The target is a STAS/SEC14 domain-containing protein from Flammeovirgaceae.

Target sequence: MKKLYTESRNHKGKVHFRLSYDDDRRIFYATWIGYQQMDDIKRGATKIINFLKQDPGKYISFINDLTDMKKMWANANDKLGGFFVPKIAEQGVKYQAEIKTDEQLLSSANNHFPLINAGNTEVNIFKDEEDALMWLISKNELIVV

Starting minibinder sequence: MSEFDKIKARAEEIAKKHPKHPKIQEYAAGVLENVPKGKPLYEKTGNEKLLTYSKKLLEALERFAAKEEKKAAAAQ

Co-folded model of the target and the binder:
């Protein structure tokens, strides 16, 4: 069952980021909503890092849902890949499921190859949450100690 | 011909079919920049995700181009 942890509001008072978690599956959910400025991206990433630090090692898998995100600035797209993914990986995240539209995938094409190949975090892309969740559950089952 | 070469060729074909469509040109250019970078890394590492991503990029480009073709036909 997905439970709300926190929401973040942008300078216009609108929710731009939501963080939820499923304690039973040990999966968390980052949802990005509307337009994102660099400060919005940094604020959302900080909330994820703080969440992970509260219970180190408990959450190694998450869904990053971008489907409700509006247009990103080109610089923000590059910095999201260069800032967000390495910082989350440092907290022990091993599996990251991205949910993207076709246009979002095509707009960010330049940022994905180095991240997939360069880090310890395995990143995969899906069109909906159901497929993303099935993938993460399969990866968590392979890690049973 | 490698699967990366086939993906590259198909993206070039889509771009050529739509020379005056700025979004198709932009998206095809992104595919054409990234897919050739994946080939040597795939050959060096065997990381199947590099090929899978290249296929997903082409599929997204094909769906977008098809949608734009239908939109143009409906406007006539």
């Amino acid at each position: 069952m997905k439970k709300l942890y926190t929401e973040s509001r942008n300078h216009k008072g609108k929710v731009h980021f939501r963080l939820s978690y499923d304690d039973d599956r040990r999966i968390f959910y980052a949802t990005w909503i509307g337009y994102q400025q660099m400060d919005d991206i940094k604020r959302g990433a900080t909330k994820i890092i703080n969440f992970l630090k509260q219970d180190p090692g408990k959450y190694i898998s998450f869904i990053n849902d971008l489907t409700d995100m509006k247009k990103m600035w080109a610089n923000a797209n590059d910095k999201l890949g260069g800032f967000f993914v390495p910082k989350i990986a440092e907290q022990g995240v091993k599996y990251q499921a991205e949910i993207k539209t076709d246009e979002q995938l095509l707009s960010s094409a330049n940022n994905h190859f180095p991240l997939i190949n360069a880090g310890n975090t395995e990143v995969n892309i899906f069109k909906d949450e159901e497929d993303a969740l099935m993938w993460l559950i399969s990866k968590n089952e392979l890690i049973v100690v | 011909m490698s699967e990366f070469d086939k993906i590259k060729a198909r993206a070039e074909e889509i771009a050529k079919k739509h020379p005056k469509h700025p979004k198709i040109q932009e998206y095809a250019a992104g595919v054409l920049e990234n897919v050739p970078k994946g080939k040597p890394l795939y050959e060096k590492t065997g990381n199947e995700k590099l090929l899978t991503y290249s296929k997903k990029l082409l599929e997204a480009l094909e769906r977008f181009a098809a949608k734009e073709e239908k939109k143009a036909a409906a406007a006539q």

All structures and effects on binding here are computational predictions, not measurements.

Step 1. Would the binder mutation F64Y make the design bind less well than its parent, the starting sequence?

Result: No, it is predicted to bind about as well. Either ring at this helix 3 position rests against target E103, so the added hydroxyl seems to offer little. Binder K49 loses its salt bridge to target E122 along the way. Only improvements are carried forward, so the parent stays.

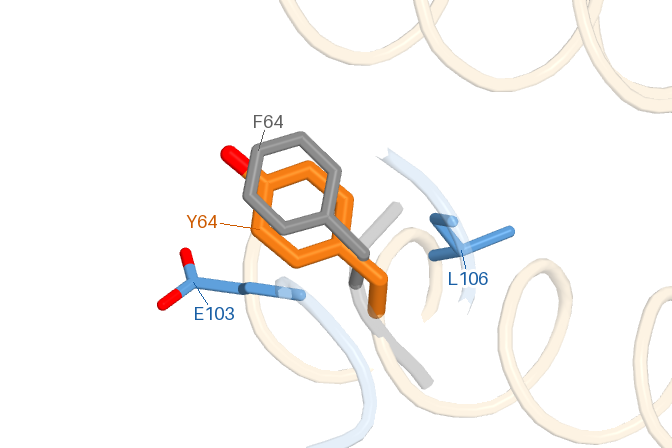
F64Y beside target E103 and L106, with the old side chain in gray, the new one in orange and target residues in blue. Dashes in these pictures mark polar contacts in a single prediction; the discussion ignores those that don't recur across predictions.

Step 2. How does Y27E look for binding?

Result: Very poor; predicted binding deteriorates sharply. In the parent, Y27 on helix 2 lies against target L106, while the variant cannot be placed reliably on the target. Glutamate probably covers that leucine badly and may also repel target E103.

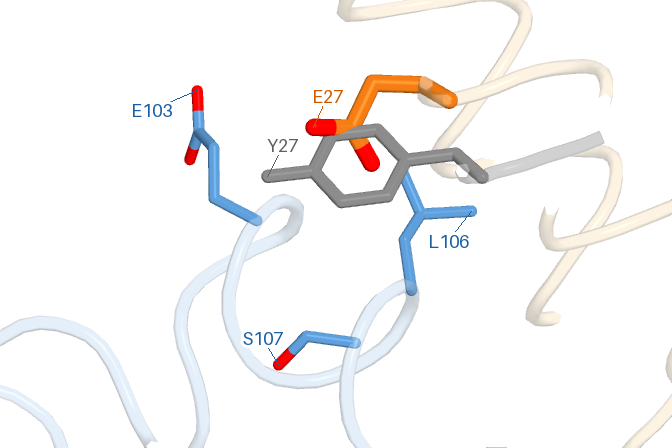
Y27E with target E103, L106 and S107.

Step 3. Is N34G a gain or a loss for binding?

Result: Seemingly neither; the prediction is a wash. Binder N34 on helix 2 sits against target F113, whereas glycine only grazes target A109, N110 and F113. New contacts from binder E33 to target N110 and from binder L50 to target I116 may compensate. The mutation is not kept.

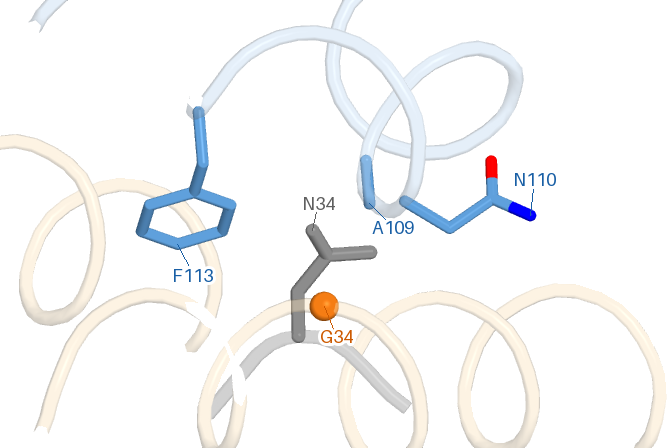
N34G with target A109, N110 and F113.

Step 4. Should we expect L41E/S54A to boost binding?

Result: No, expect little change. Position 41 on helix 2 has no lasting target contact as leucine or glutamate, and S54A on helix 3 gives up only a faint touch on target F113. Both positions appear peripheral, and the parent stays.

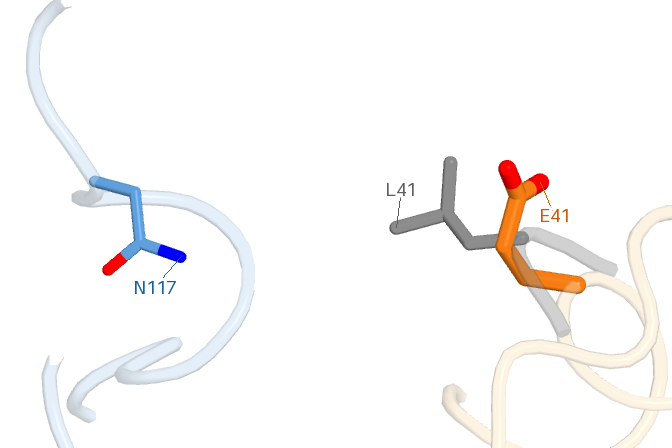
L41E with target N117.

Step 5. Would the L57A variant bind less well than the parent?

Result: Yes, far less well in the prediction. Binder L57 on helix 3 meets target L105, and with alanine no dependable binding arrangement emerges. Trimming leucine to a methyl group likely leaves a gap in the hydrophobic interface.

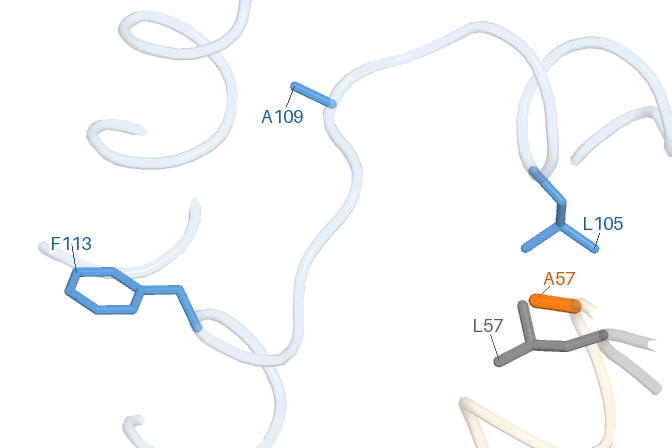
L57A with target L105, A109 and F113.

Step 6. How does Y27W/E33K look for binding?

Result: Poor; modelled binding weakens. On helix 2, tryptophan keeps the contact with target L106 and reaches target E103, while lysine lies more fully against target N110 than glutamate does. Binder F64, however, loses its contact with target E103. The larger ring may compete for that space, but the effects of the two mutations cannot be separated.

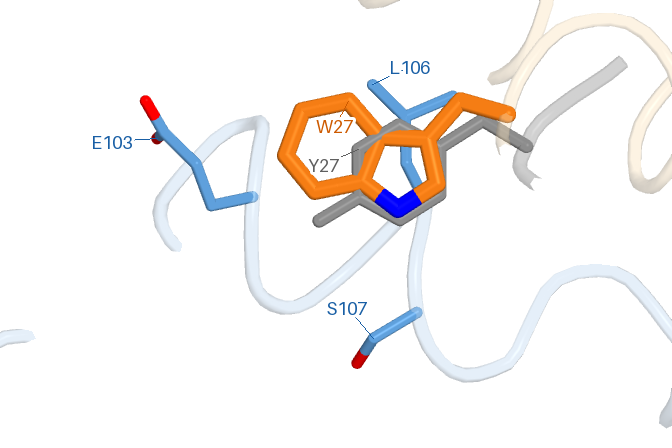
Y27W with target E103, L106 and S107.

Step 7. Does K56V/L61A come out as a gain or a loss?

Result: A large predicted loss. In the parent's helix 3, K56 hydrogen-bonds to target N124 and the backbone of target I125, while L61 just brushes target L106. The variant's position on the target is uncertain. Valine's side chain cannot make those hydrogen bonds, a plausible cause, though L61A may contribute too.

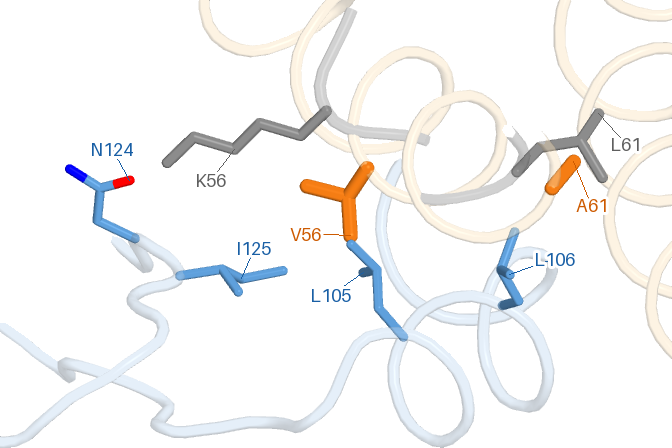
K56V/L61A laid onto the parent's pose, with target L105, L106, N124 and I125.

Step 8. Should we expect A60Y to strengthen binding?

Result: No, expect a steep decline. Binder A60 on helix 3 nestles against target D102 and L106, and the tyrosine variant yields no convincing complex. A space that suits a methyl group probably has no room for a ring.

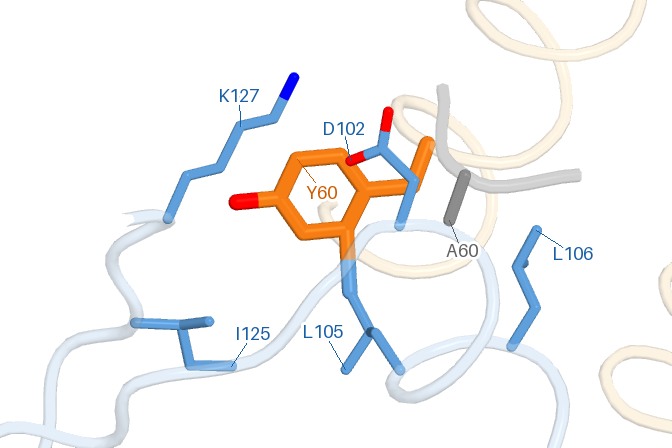
A60Y with target D102, L105, L106, I125 and K127.

Step 9. Would the G30K/N34F variant bind less well than the parent?

Result: No, it is predicted to bind better. On helix 2, G30 only skims target A109, whereas K30 lies along target S107. Position 34 trades target F113 for N110 and L115, and the binder's backbone at both mutated positions hydrogen-bonds to target N110. Binder Y27 and E33 gain hydrogen bonds to target E103 and N110 respectively, although binder K49 lets go of target E122.

The larger side chains seem to give helix 2 a fuller fit, but this step alone cannot divide the credit. Both mutations enter the parent.

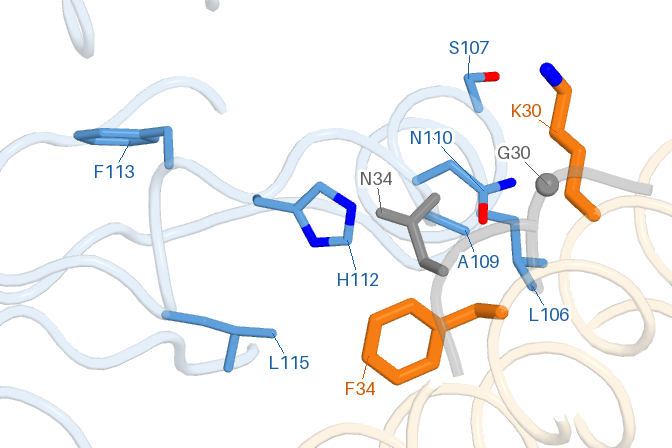
G30K/N34F with target residues including S107, A109, N110, F113 and L115.

Step 10. What is the outlook for binding with Y53T/A60N?

Result: Very poor; computed binding falls far below the new parent's. On helix 3, Y53 contacts target L105, A109, L115 and I125 and hydrogen-bonds to the target backbone at S108 and A109. The variant has no trustworthy placement. Threonine likely leaves this site underfilled, while asparagine at 60 may crowd target D102 and L106.

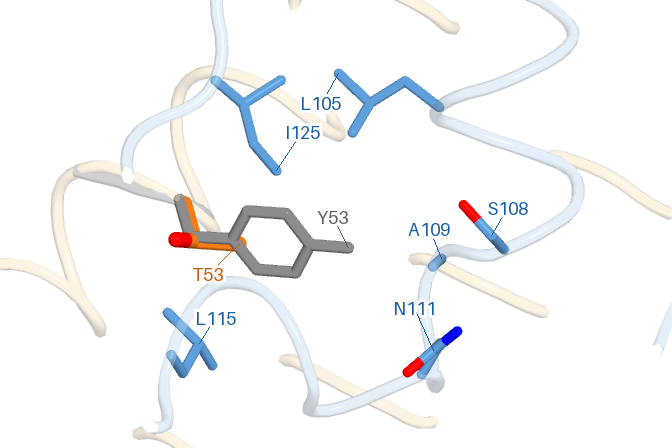
Y53T laid onto the parent's pose, with target L105, S108, A109, N111, L115 and I125.

Step 11. Would you call R63K a gain or a loss?

Result: Seemingly a loss, as modelled. Lysine on helix 3 preserves the salt bridge to target D102 and remains near the like charge of target K127, but lacks arginine's packing against both. Arginine's broad, flat end apparently supplies a fit that charge alone does not.

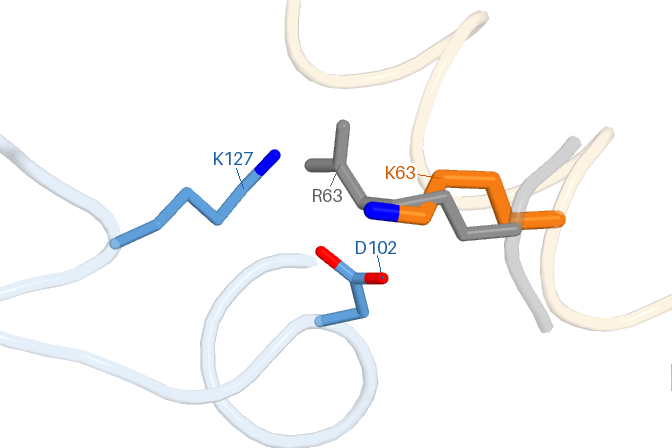
R63K with target D102 and K127.

Step 12. Is V31Y likely to boost binding?

Result: No, expect a large decline. Binder V31 on helix 2 grazes target L106, and tyrosine merely grazes target A109. Meanwhile binder F34 loses its backbone hydrogen bond to target N110, and binder Y53 loses its packing with target L105 and its hydrogen bond to target A109. The extra bulk may shift how the helices sit.

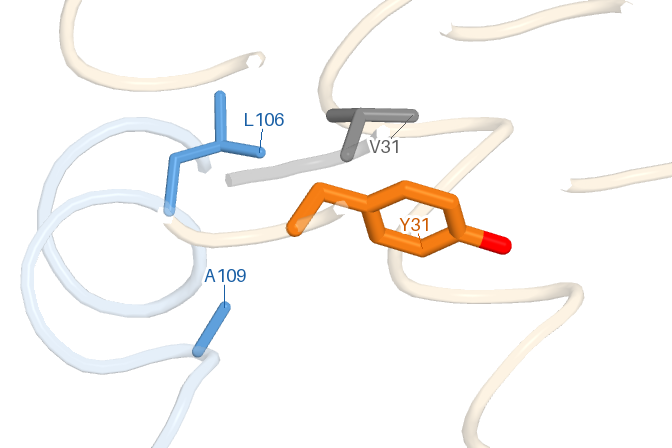
V31Y with target L106 and A109.

Step 13. Would E33F/Y53G bind more weakly than the parent?

Result: Yes, much more weakly, by prediction. The mutations remove the helix 2 glutamate that hydrogen-bonds to target N110 and the helix 3 ring that sits among target L105, A109, L115 and I125. No reliable complex is found. Either loss could matter, and glycine may also loosen the helix.

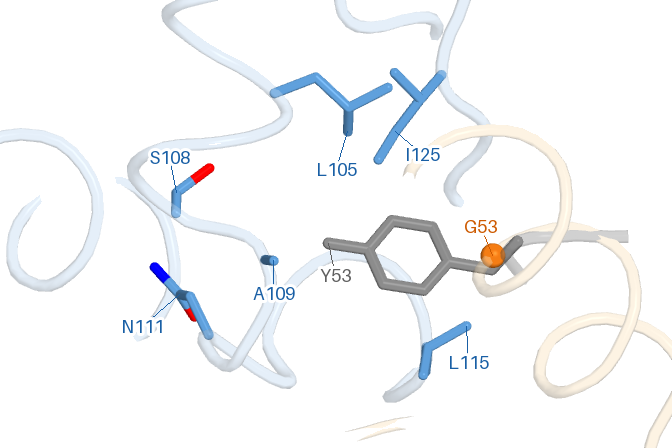
Y53G laid onto the parent's pose, with target L105, S108, A109, N111, L115 and I125.

Step 14. How does F34M look for binding?

Result: Poor; predicted binding deteriorates. Methionine settles against target F113, giving up phenylalanine's contacts with target N110 and L115. Binder K49 regains its salt bridge to target E122, but that does not rescue the design. A flexible hydrophobic chain seems an inadequate substitute for the rigid ring.

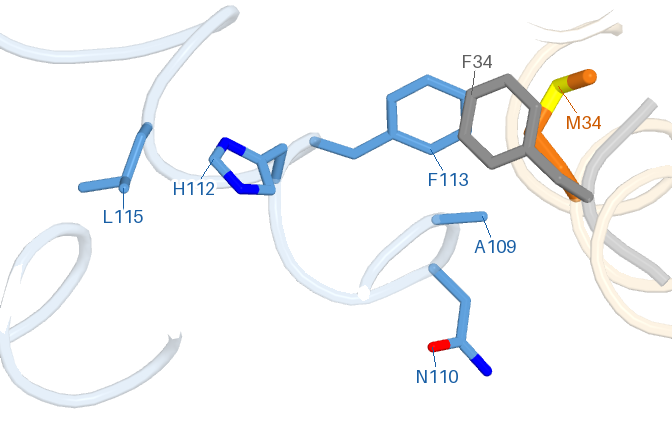
F34M with target A109, N110, H112, F113 and L115.

Step 15. Is Y53F/F64M a gain or a loss for binding?

Result: A loss, the prediction suggests. Binder F53 still contacts target L105, A109 and I125 and exchanges target L115 for H112 and I116, but the hydrogen bonds to the target backbone disappear. Binder M64 keeps the contact with target E103. The missing hydroxyl is a plausible cause, though F64M cannot be ruled out.

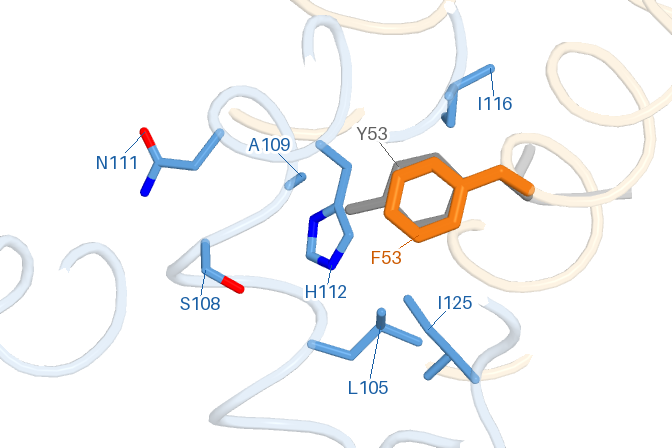
Y53F with target L105, S108, A109, N111, H112, I116 and I125.

Step 16. Should we expect Y27H to improve binding?

Result: No, expect a decline. Histidine still meets target L106 but lacks tyrosine's packing and hydrogen bond with target E103. The smaller, more polar ring probably covers this part of the target helix less well.

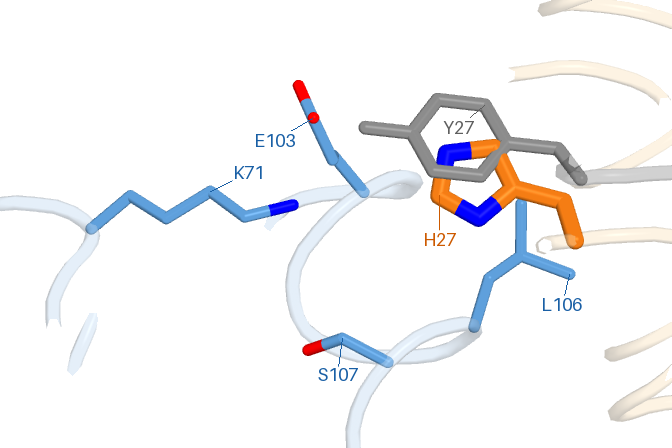
Y27H with target K71, E103, L106 and S107.

Step 17. Would the F34Y/Y53N variant bind less well than the parent?

Result: Yes, less well as computed. Binder position 34 moves from target N110 and L115 to F113. Binder N53 only brushes target I116, in place of tyrosine's broad packing and hydrogen bonds. Losing that ring looks costly, but neither mutation is tested alone.

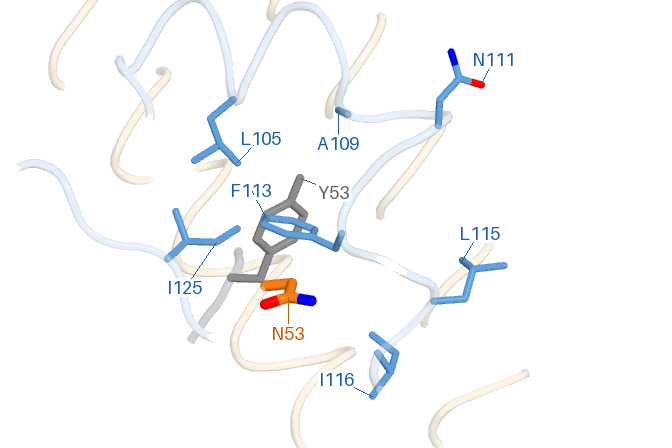
Y53N with target L105, A109, N111, F113, L115, I116 and I125.

Step 18. What is the outlook for binding with F34L?

Result: Poor; modelled binding drops. Leucine contacts target A109 and N110 but misses target L115, and the backbone hydrogen bond to target N110 is gone. Neighbouring binder E33 loses its hold on that asparagine too. As with methionine, hydrophobicity alone seems unable to match phenylalanine.

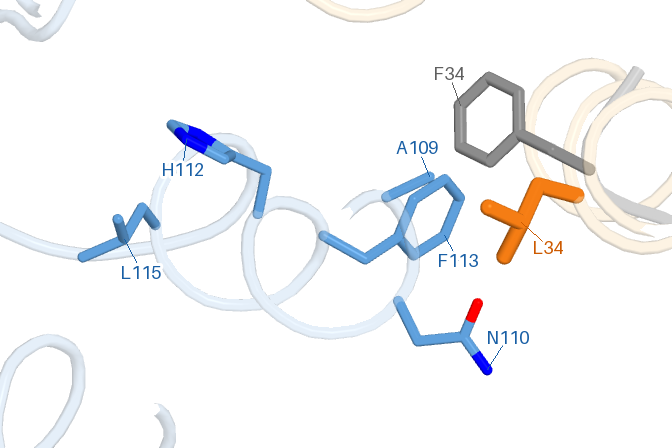
F34L with target A109, N110, H112, F113 and L115.

Step 19. Would you call K49N a gain or a loss?

Result: Seemingly a gain in predicted binding. On helix 3, K49 hydrogen-bonds to target N117 and the backbone of target V123. Asparagine bonds to the target backbone at I116, T121 and V123 and fits against target I116, E122 and V123. Its short amide can both donate and accept hydrogen bonds, which probably suits this stretch of exposed backbone.

Nearby, binder N47, T52 and K56 gain contacts with target I116, N124 and I125 respectively. The design improves despite losing the hydrogen bonds from binder Y27 to target E103 and from binder F34 to target N110, so neither seems essential. K49N is kept.

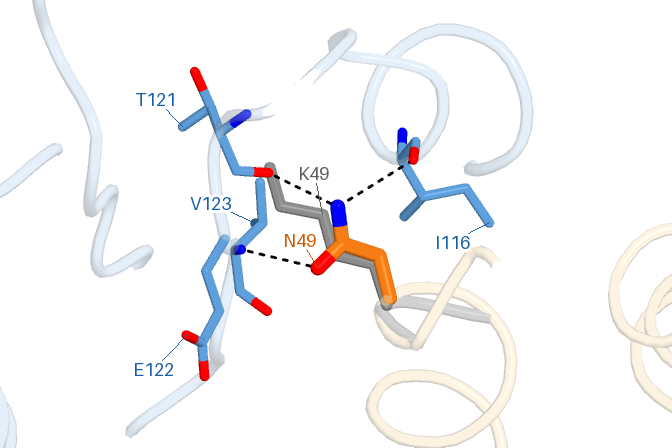
K49N, with the old binder laid onto the new pose, beside target I116, T121, E122 and V123.

The best design overall is G30K/N34F/K49N. It is predicted to bind far better than the start, with a confidently modelled interface.

Final sequence: MSEFDKIKARAEEIAKKHPKHPKIQEYAAKVLEFVPKGKPLYEKTGNENLLTYSKKLLEALERFAAKEEKKAAAAQ

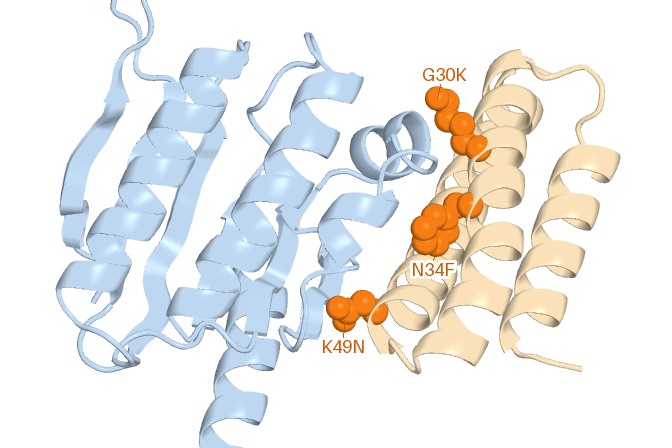
The final complex, with the target in pale blue, the binder in pale orange and the G30K/N34F/K49N side chains as orange spheres.

Against this target, the predictions favor a binder whose helix 3 offers a hydrophobic centre with polar contacts on either side. The centre is tyrosine at 53, finally resting against target H112, I116, V123 and I125, leucine at 57 against target L105, and a small alanine at 60 beside target D102 and L106. Asparagine at 49 and lysine at 56 hydrogen-bond to the target backbone, and arginine at 63 suits target D102 better than lysine does.

On helix 2, the predictions favor tyrosine at 27 over target L106, a compact valine at 31, and lysine at 30 together with phenylalanine at 34. That phenylalanine outperforms methionine and leucine, although its partners shift and it ends up against target F113 and I116.

Binder positions 41, 54 and 64 tolerate the changes in steps 1 and 4 without benefit. The predictions argue against bulky rings at 31 or 60, a shortened side chain at 57, and glutamate or histidine at 27. Replacing binder Y53 or K56 also looks risky, though that evidence comes only from paired mutations.